Engineer: The target is a GntR family transcriptional regulator from Streptococcus: MEAKERMISNPRYQRVAIGIAQRIADGKYQVGEKIKSRSTLASNFNVSPETARKAINVLDDLDIVRVKPGSGVVVTSREKAQEFLEQFETTTVLKSTKNDLNQSISRQKQELEKMSKLLDQFLSQSSLMHKKFPFEPFELVLDQRSPNINKSISELNFWHQTGATIIALKHQEELLLSPGPYATLQSGDTIYFIGDELAFSRVKNFFESP

The starting minibinder is: SEERLMALFALLGSLLRKIERNAPRSSPETVARKREQVARGFERLFRENGDEAERAFRRLARRAS

Backbone model:
């Protein structure tokens, strides 16, 4: 799976890996045969030596070749080369869609690592988790009787009416940060807003009073 | 603005505190899903606002009491 993830994220060395595997499957490289240097392969495939190295590392991870430091690359299995190629042949019809999915998976993995780091940064302030932060926003749940529901923030002229700024809303358990002026406020939504000390009462009256 | 970002970070912190307070009574799947929502919020704020978000987060952390 890890080798496939690297292939998904970098189609350039994917083409090189497929080309080498095809030569193995066709018998142009025999099992036990030492493949030419990475620089020769890079030239043959019109790629950088680094791209050729990455492609060889993928084939090594799949047990199609074996990389020996200083000794080069030796073919280990024709059958695994054929299995590798068959996997790509069965998905060639969906190749463009698969490439997009592979890129999305790679970005998700990077985002998960960043999210974990950011959450760790926040949790490292564990004493702060038991205390209120300054500037915590007010919140109000809108019910179906609110006179100003089912209108956008812009249609309500919200800031001029209340002096408050909506910074987030929660709709059906989904949190939307920094909603734009066309976002609509619906029954059951929770709005999160900031303003001066009168802002909460103004917003409450705005949604509760006729 | 830096004040708006501080309020958004404070909101995310408040939501995270609620999640952790309720975790013993919630399924692991529910807790994981809600933590992910908060983490995506943090990631979005840092991604979209760069150094301003980092300054706002640090300023908020210093002011917490």
């Amino acid at each position: 799976m890890e080798a496939k993830e690297r292939m998904i994220s970098n189609p350039r060395y994917q083409r090189v890996a497929i080309g080498i595997a095809q030569r193995i499957a066709d018998g142009k490289y025999q099992v036990g045969e030492k493949i030419k240097s990475r620089s020769t392969l890079a030239s043959n495939f019109n790629v950088s030596p680094e791209t050729a190295r990455k492609a060889i590392n993928v084939l090594d991870d799949l047990d199609i070749v074996r990389v020996k430091p200083g000794s080069g690359v030796v073919v280990t299995s024709r059958e695994k080369a054929q299995e590798f190629l068959e996997q790509f042949e069965t998905t060639t019809v969906l190749k463009s869609t698969k490439n997009d999915l592979n890129q999305s998976i790679s970005r998700q993995k990077q985002e998960l690592e960043k999210m974990s780091k950011l959450l760790d940064q926040f949790l490292s302030q564990s004493s702060l988790m038991h205390k209120k932060f300054p500037f915590e926003p007010f919140e109000l749940v809108l019910d179906q009787r609110s006179p100003n529901i089912n209108k956008s923030i812009s249609e309500l002229n919200f800031w001029h009416q209340t002096g408050a700024t909506i910074i987030a809303l929660k709709h059906q358990e989904e949190l939307l940060l920094s909603p734009g002026p066309y976002a609509t406020l619906q029954s059951g939504d929770t709005i999160y807003f900031i303003g001066d000390e009168l802002a909460f009462s103004r917003v409450k009256n705005f949604f509760e009073s006729p | 603005s830096e004040e708006r970002l501080m309020a958004l970070f404070a909101l995310l912190g408040s939501l995270l505190r609620k999640i952790e307070r309720n975790a013993p009574r919630s399924s692991p799947e529910t807790v994981a899903r809600k933590r992910e929502q908060v983490a995506r919020g943090f990631e979005r704020l840092f991604r979209e606002n760069g150094d301003e978000a980092e300054r706002a987060f640090r300023r908020l952390a210093r002011r917490a009491s």

Analyst: Every structure and binding change here is a computational prediction, not an observation.

Engineer: Do histidines in place of the binder's Lys18 and Phe42 make it less effective at binding, as modelled?

Analyst: Yes, far less. Lys18 forms a salt bridge with target Glu139, which a mostly uncharged histidine would probably lose, while Phe42 has no steady contact. The mutant can't be placed reliably, so neither substitution can be singled out.

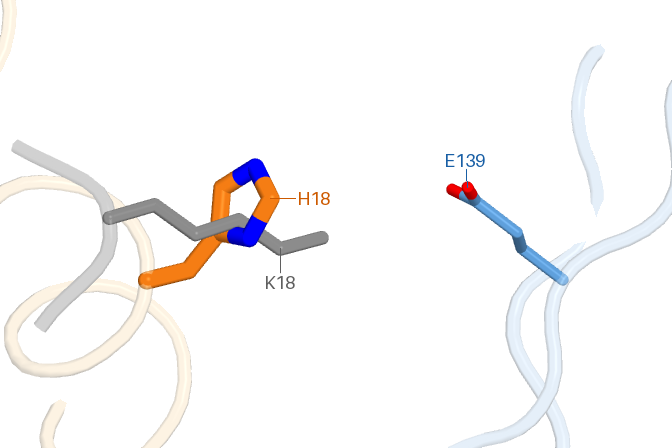
Histidine in place of Lys18 near Glu139, with the old side chain gray, the new orange and target residues blue. Here and below, any dashes link polar atoms that lie close in one sampled model; some don't hold up in repeat predictions, and the text doesn't count them.

Engineer: Should methionine in place of Ala7 be avoided?

Analyst: Yes, predicted binding drops. Ala7 grazes a hydrophobic patch, and methionine packs there against target Phe135 and Ile194. Binder Arg63 loses Phe135, but nearby residues gain packing, so the contacts don't explain the drop.

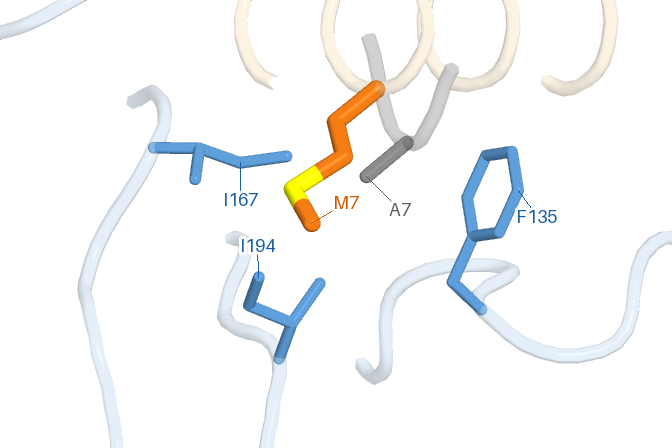
Methionine in place of Ala7, with target Phe135, Ile167 and Ile194.

Engineer: Tell me whether binding responds to phenylalanine in place of Met6, serine in place of Glu43, methionine in place of Phe46 and proline in place of Arg63.

Analyst: It doesn't appear to, in the predictions. Position 6 keeps target Phe135, and Ser43 keeps Met115 while removing a like charge near Glu111. Position 46 lets go of Leu118, and position 63 of Pro134 and Phe135. Gains and losses may cancel.

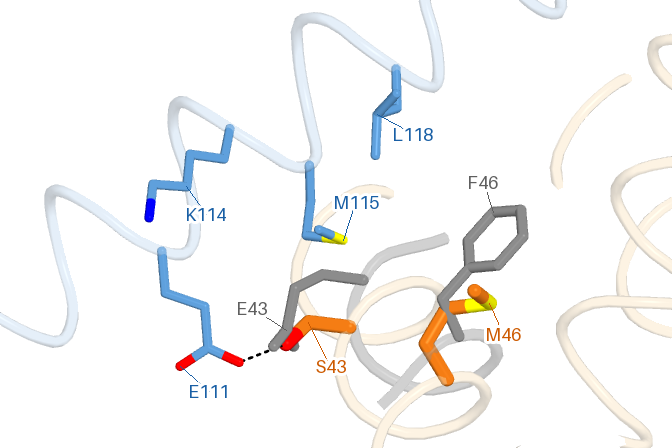
Serine in place of Glu43 and methionine in place of Phe46, with target Glu111, Met115 and Leu118.

Engineer: With aspartate in place of Glu36, phenylalanine in place of Leu45, methionine in place of Leu60 and serine in place of Ala64, is the mutant tighter or looser than the parent?

Analyst: Looser, as computed, and the binder shifts. Position 36 has no lasting contact either way. Position 45 loses target Leu177, position 60 trades Phe133 for Phe122, and position 64 loses Leu128 and Phe133. Lost hydrophobic packing is a plausible cause.

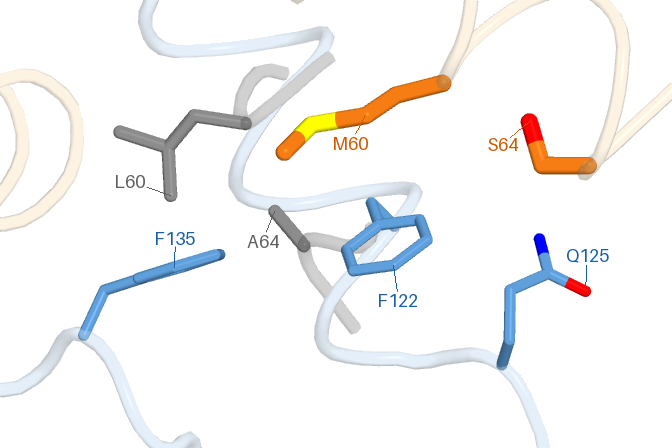
Serine in place of Ala64 and methionine in place of Leu60, the old binder overlaid on the new pose, with target Phe122, Gln125 and Phe135.

Engineer: Is the mutant with serine in place of Ala10 and asparagine in place of Glu20 an improvement?

Analyst: Yes, a predicted improvement, and it becomes the parent. In the first helix, Ser10 keeps target Phe133, while Asn20 exchanges packing on Met129 for a hydrogen bond to Asp120. An amide probably suits that acidic neighbour better than glutamate, though the second helix also gains polar contacts.

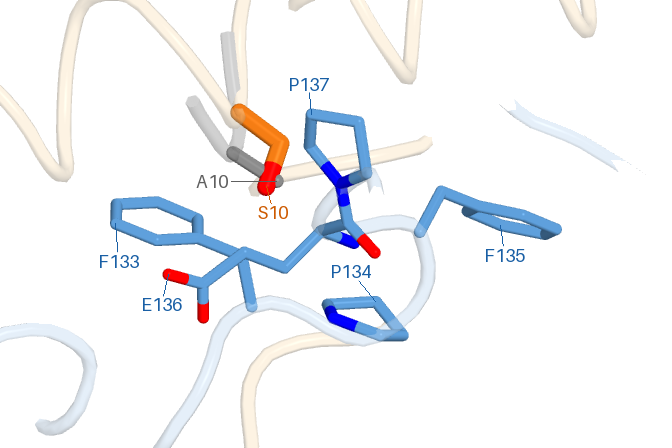
Serine in place of Ala10, with target Phe133 through Pro137.

Engineer: Does glutamine in place of Arg44 make the binder less effective?

Analyst: No, it's predicted to be equally effective. Arginine's hydrogen bond to the backbone of target Leu177 gives way to a glancing contact, so that bond seems dispensable. The parent stays.

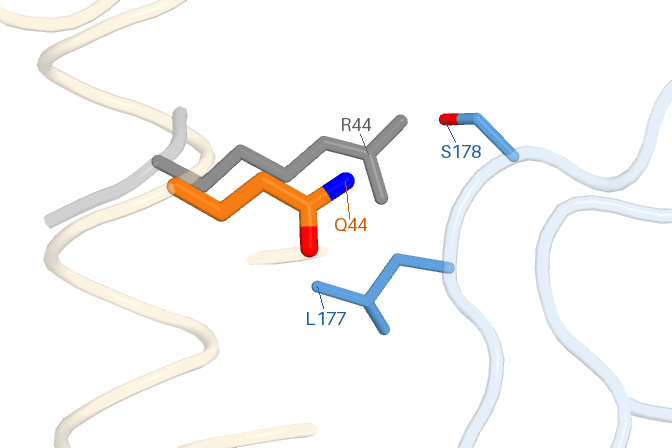
Glutamine in place of Arg44, with target Leu177 and Ser178.

Engineer: Should phenylalanine in place of Gly13 be avoided?

Analyst: No, it boosts predicted binding and is carried forward. Glycine, in the first helix, hardly reaches target Leu123 and Phe133. The ring packs against both, plus Leu128 and Met129. Filling that hydrophobic space apparently outweighs the polar contacts lost elsewhere.

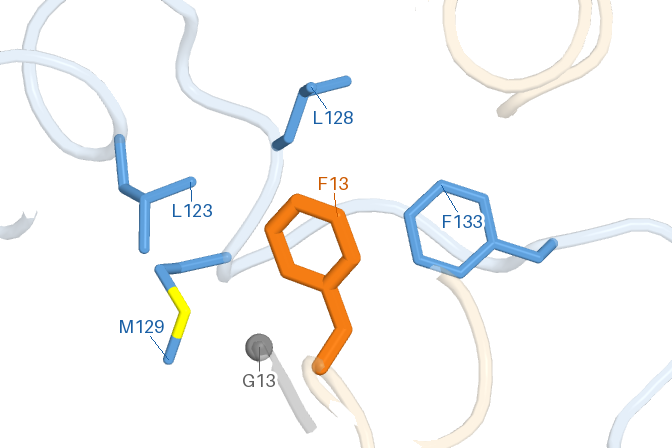
Phenylalanine in place of Gly13, with target Leu123, Leu128, Met129 and Phe133.

Engineer: Tell me whether binding changes with glutamine in place of Leu8, arginine in place of Ser14, lysine in place of Arg35 and glutamine in place of Arg44.

Analyst: It seems to: modelled binding improves, making this the parent. Gln8 keeps leucine's packing on target Ile167 and adds hydrogen bonds to that residue's backbone and to Ser178. Where serine only brushes Glu136, Arg14 forms salt bridges with Glu136 and Glu139, taking over from binder Arg17 and Lys18, and hydrogen-bonds to the Pro137 backbone. Lys35 preserves a salt bridge to Asp120, and Gln44 rests on Leu177. Positions 8 and 14 look likeliest to matter, but neither is isolated.

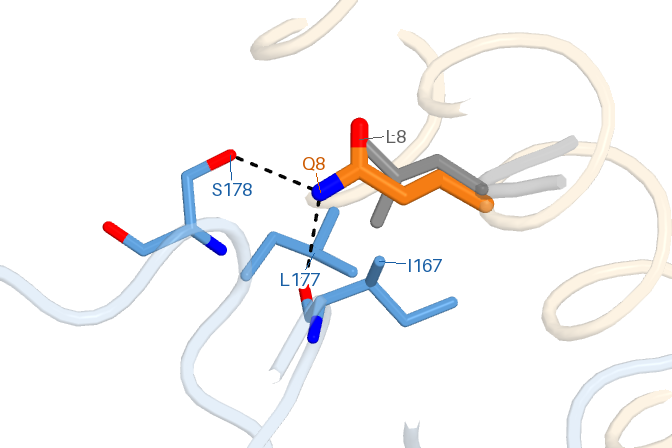
Glutamine in place of Leu8, with target Ile167, Leu177 and Ser178.

Engineer: Does the mutant with methionine in place of Glu43 and leucine in place of Ala61 bind more tightly or loosely than the parent?

Analyst: More loosely, by prediction. Position 43's packing on target Met115 fades, and position 61 moves from Leu128 to Phe122. Binder Phe13 loses Leu123 and Leu128, so the larger leucine may disturb that cluster.

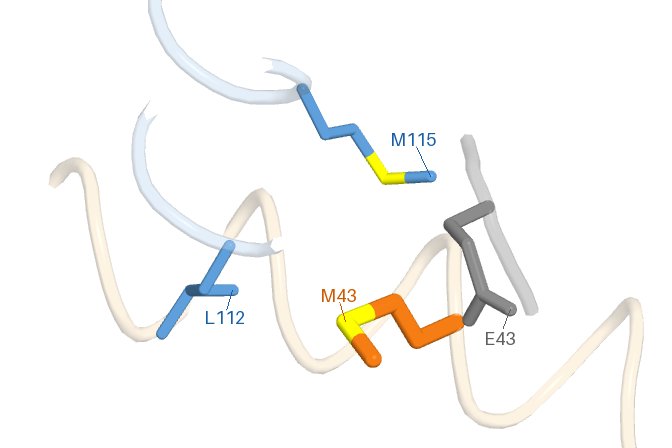
Methionine in place of Glu43, with target Leu112 and Met115.

Engineer: Do arginine in place of Glu43 and phenylalanine in place of Leu60 improve on the parent?

Analyst: No, predicted binding is on par. Arg43 adds target Leu112 to Met115, and Phe60 swaps Phe133 for Phe122, Leu128 and Pro134. Binder Leu11 loses Pro137 and Phe13 loses Leu123, perhaps offsetting those gains.

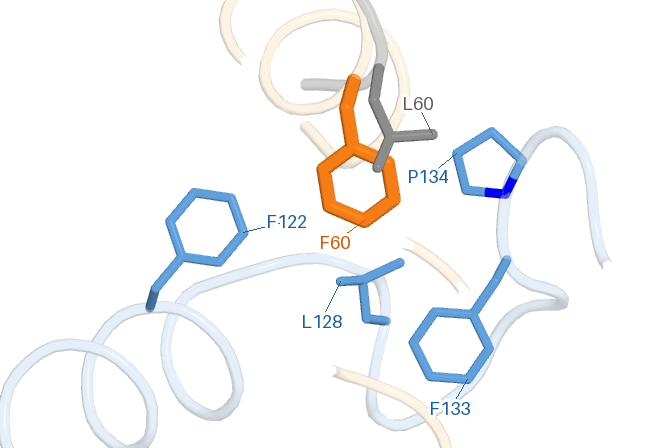
Phenylalanine in place of Leu60, the old binder overlaid on the new pose, with target Phe122, Leu128, Phe133 and Pro134.

Engineer: Is the binder less effective with isoleucine in place of Leu16, methionine in place of Arg17 and of Phe42, and alanine in place of Leu60?

Analyst: Yes, less effective in the model. Ile16 trades target Met129 for Leu119, and Met42 adds Met115. Met17 packs well, but its side chain can't donate arginine's hydrogen bonds to the backbone of Leu128, Met129 and Lys131. Ala60 scarcely reaches Phe133. Either of those last changes could be responsible.

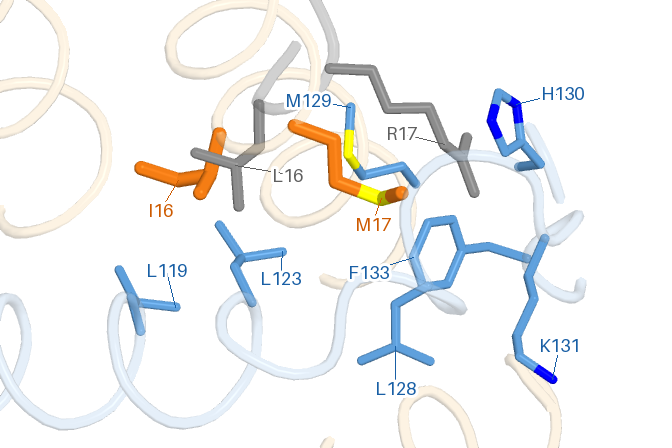
Methionine in place of Arg17 and isoleucine in place of Leu16, with target Leu119, Leu123, Leu128, Met129, Lys131 and Phe133.

Engineer: Should phenylalanine in place of Ala7 with methionine in place of Leu12 be avoided?

Analyst: Not necessarily; the pair is predicted to be neutral and isn't kept. Both turn faint contacts into packing, Phe7 on target Phe135 through Pro137 and Ile194, and Met12 on Leu175, which binder Gln37 stops packing against. Bulk alone therefore seems not to explain methionine's result at position 7.

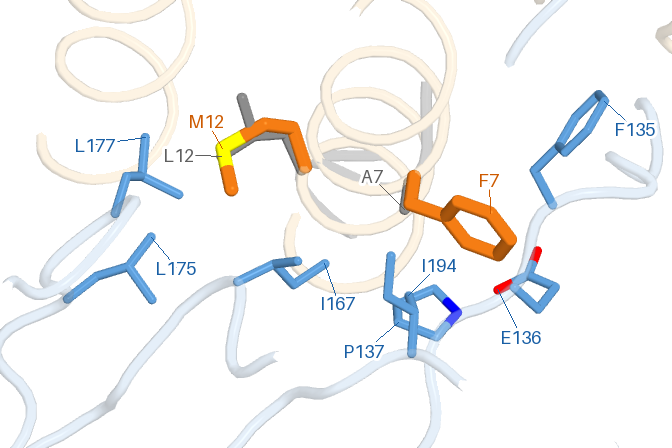
Phenylalanine in place of Ala7 and methionine in place of Leu12, with target Phe135, Pro137, Leu175 and Ile194.

Engineer: Tell me whether serine in place of Leu60 with glutamate in place of Ser65 affects binding.

Analyst: It seems to: computed binding weakens. Ser60 all but loses target Phe133, and the terminal residue's backbone hydrogen bond moves from Lys132 to Lys131. Binder Phe13 and Leu16 also lose Met129. As with alanine, a small residue at 60 may leave this patch undersupported.

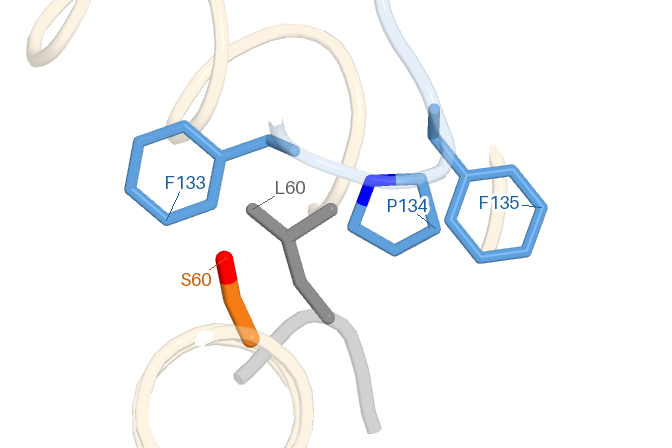
Serine in place of Leu60, with target Phe133, Pro134 and Phe135.

Engineer: Is the mutant tighter or looser with methionine in place of Leu12, glutamate in place of Phe13, leucine in place of Ala64 and tyrosine in place of Ser65?

Analyst: Much looser, the model predicts. Met12 gains packing on target Leu175 and Leu177, and Leu64 keeps Phe133, but Tyr65 loses the bond to Lys132. Glu13 gives up Leu128, Met129 and Phe133. A charge in that hydrophobic site is the main suspect, though it isn't tested alone.

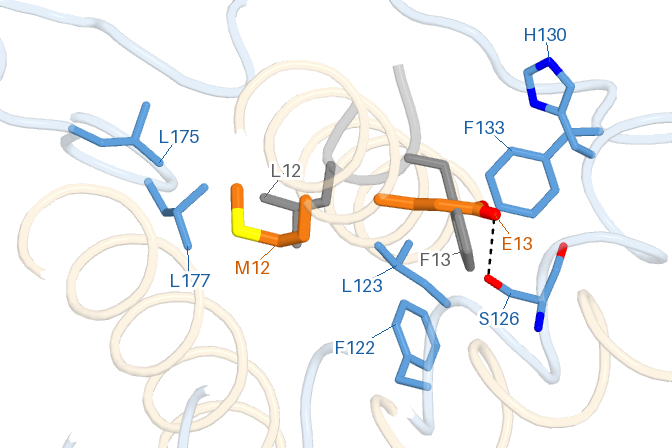
Glutamate in place of Phe13 and methionine in place of Leu12, with target Phe122, Leu123, Phe133, Leu175 and Leu177.

Engineer: Do tyrosine in place of Gln8 and arginine in place of Leu11 improve on the parent?

Analyst: No, they're a large predicted step backward, with no dependable pose. In the parent, Gln8 hydrogen-bonds to target Ile167 and Ser178, and Leu11 packs on Pro137 and Tyr192. A bulky ring or a buried charge could spoil that fit.

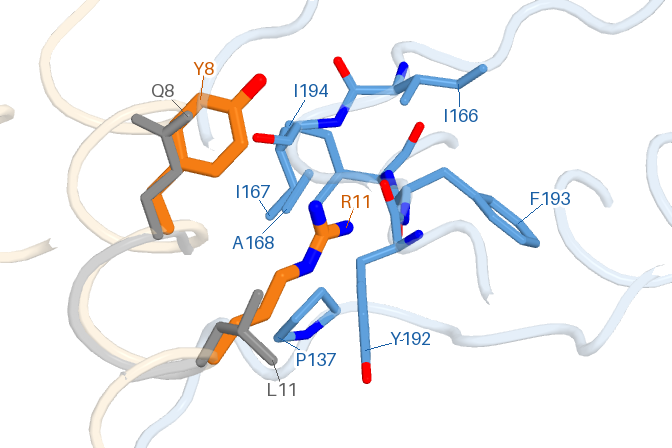
Arginine in place of Leu11 and tyrosine in place of Gln8, overlaid on the parent's pose, with target Pro137, Ile167 and Tyr192.

Engineer: Which design comes out best?

Analyst: The one carrying Gln8, Ser10, Phe13, Arg14, Asn20, Lys35 and Gln44, predicted to bind far better than the start: SEERLMAQFSLLFRLLRKINRNAPRSSPETVARKKEQVARGFEQLFRENGDEAERAFRRLARRAS

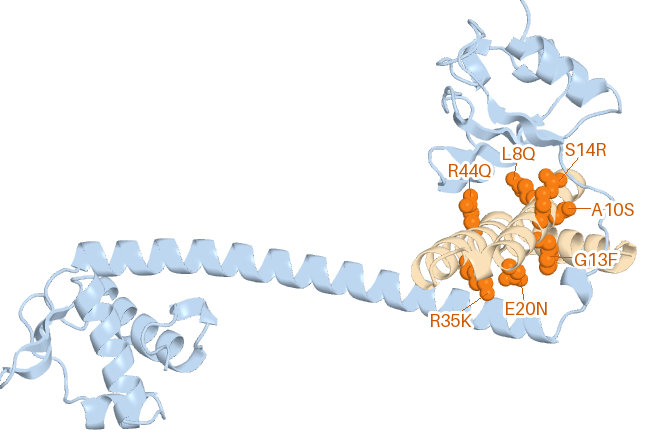
The final complex, target pale blue and binder pale orange, with side chains that differ from the start as orange spheres.

Engineer: What does this target want from a binder?

Analyst: The predictions favor a first helix with a large hydrophobic side chain at 13, against target Leu123, Leu128, Met129 and Phe133; that is the only gain traced to a single substitution. Less directly, they favor leucine at 11 on Pro137 and Tyr192, glutamine at 8 for Ile167 and Ser178, arginine at 14 for Glu136 and Glu139, and arginine at 17 for the backbone around Met129. The other helices contribute a positive charge at 35 for Asp120, and leucines at 45 and 60 on Leu177 and Phe133.

They argue against methionine at 7 and, judging from combined substitutions, against charges at 11 or 13 and small residues at 60. Extra packing alone doesn't ensure better predicted binding, especially when existing contacts are displaced.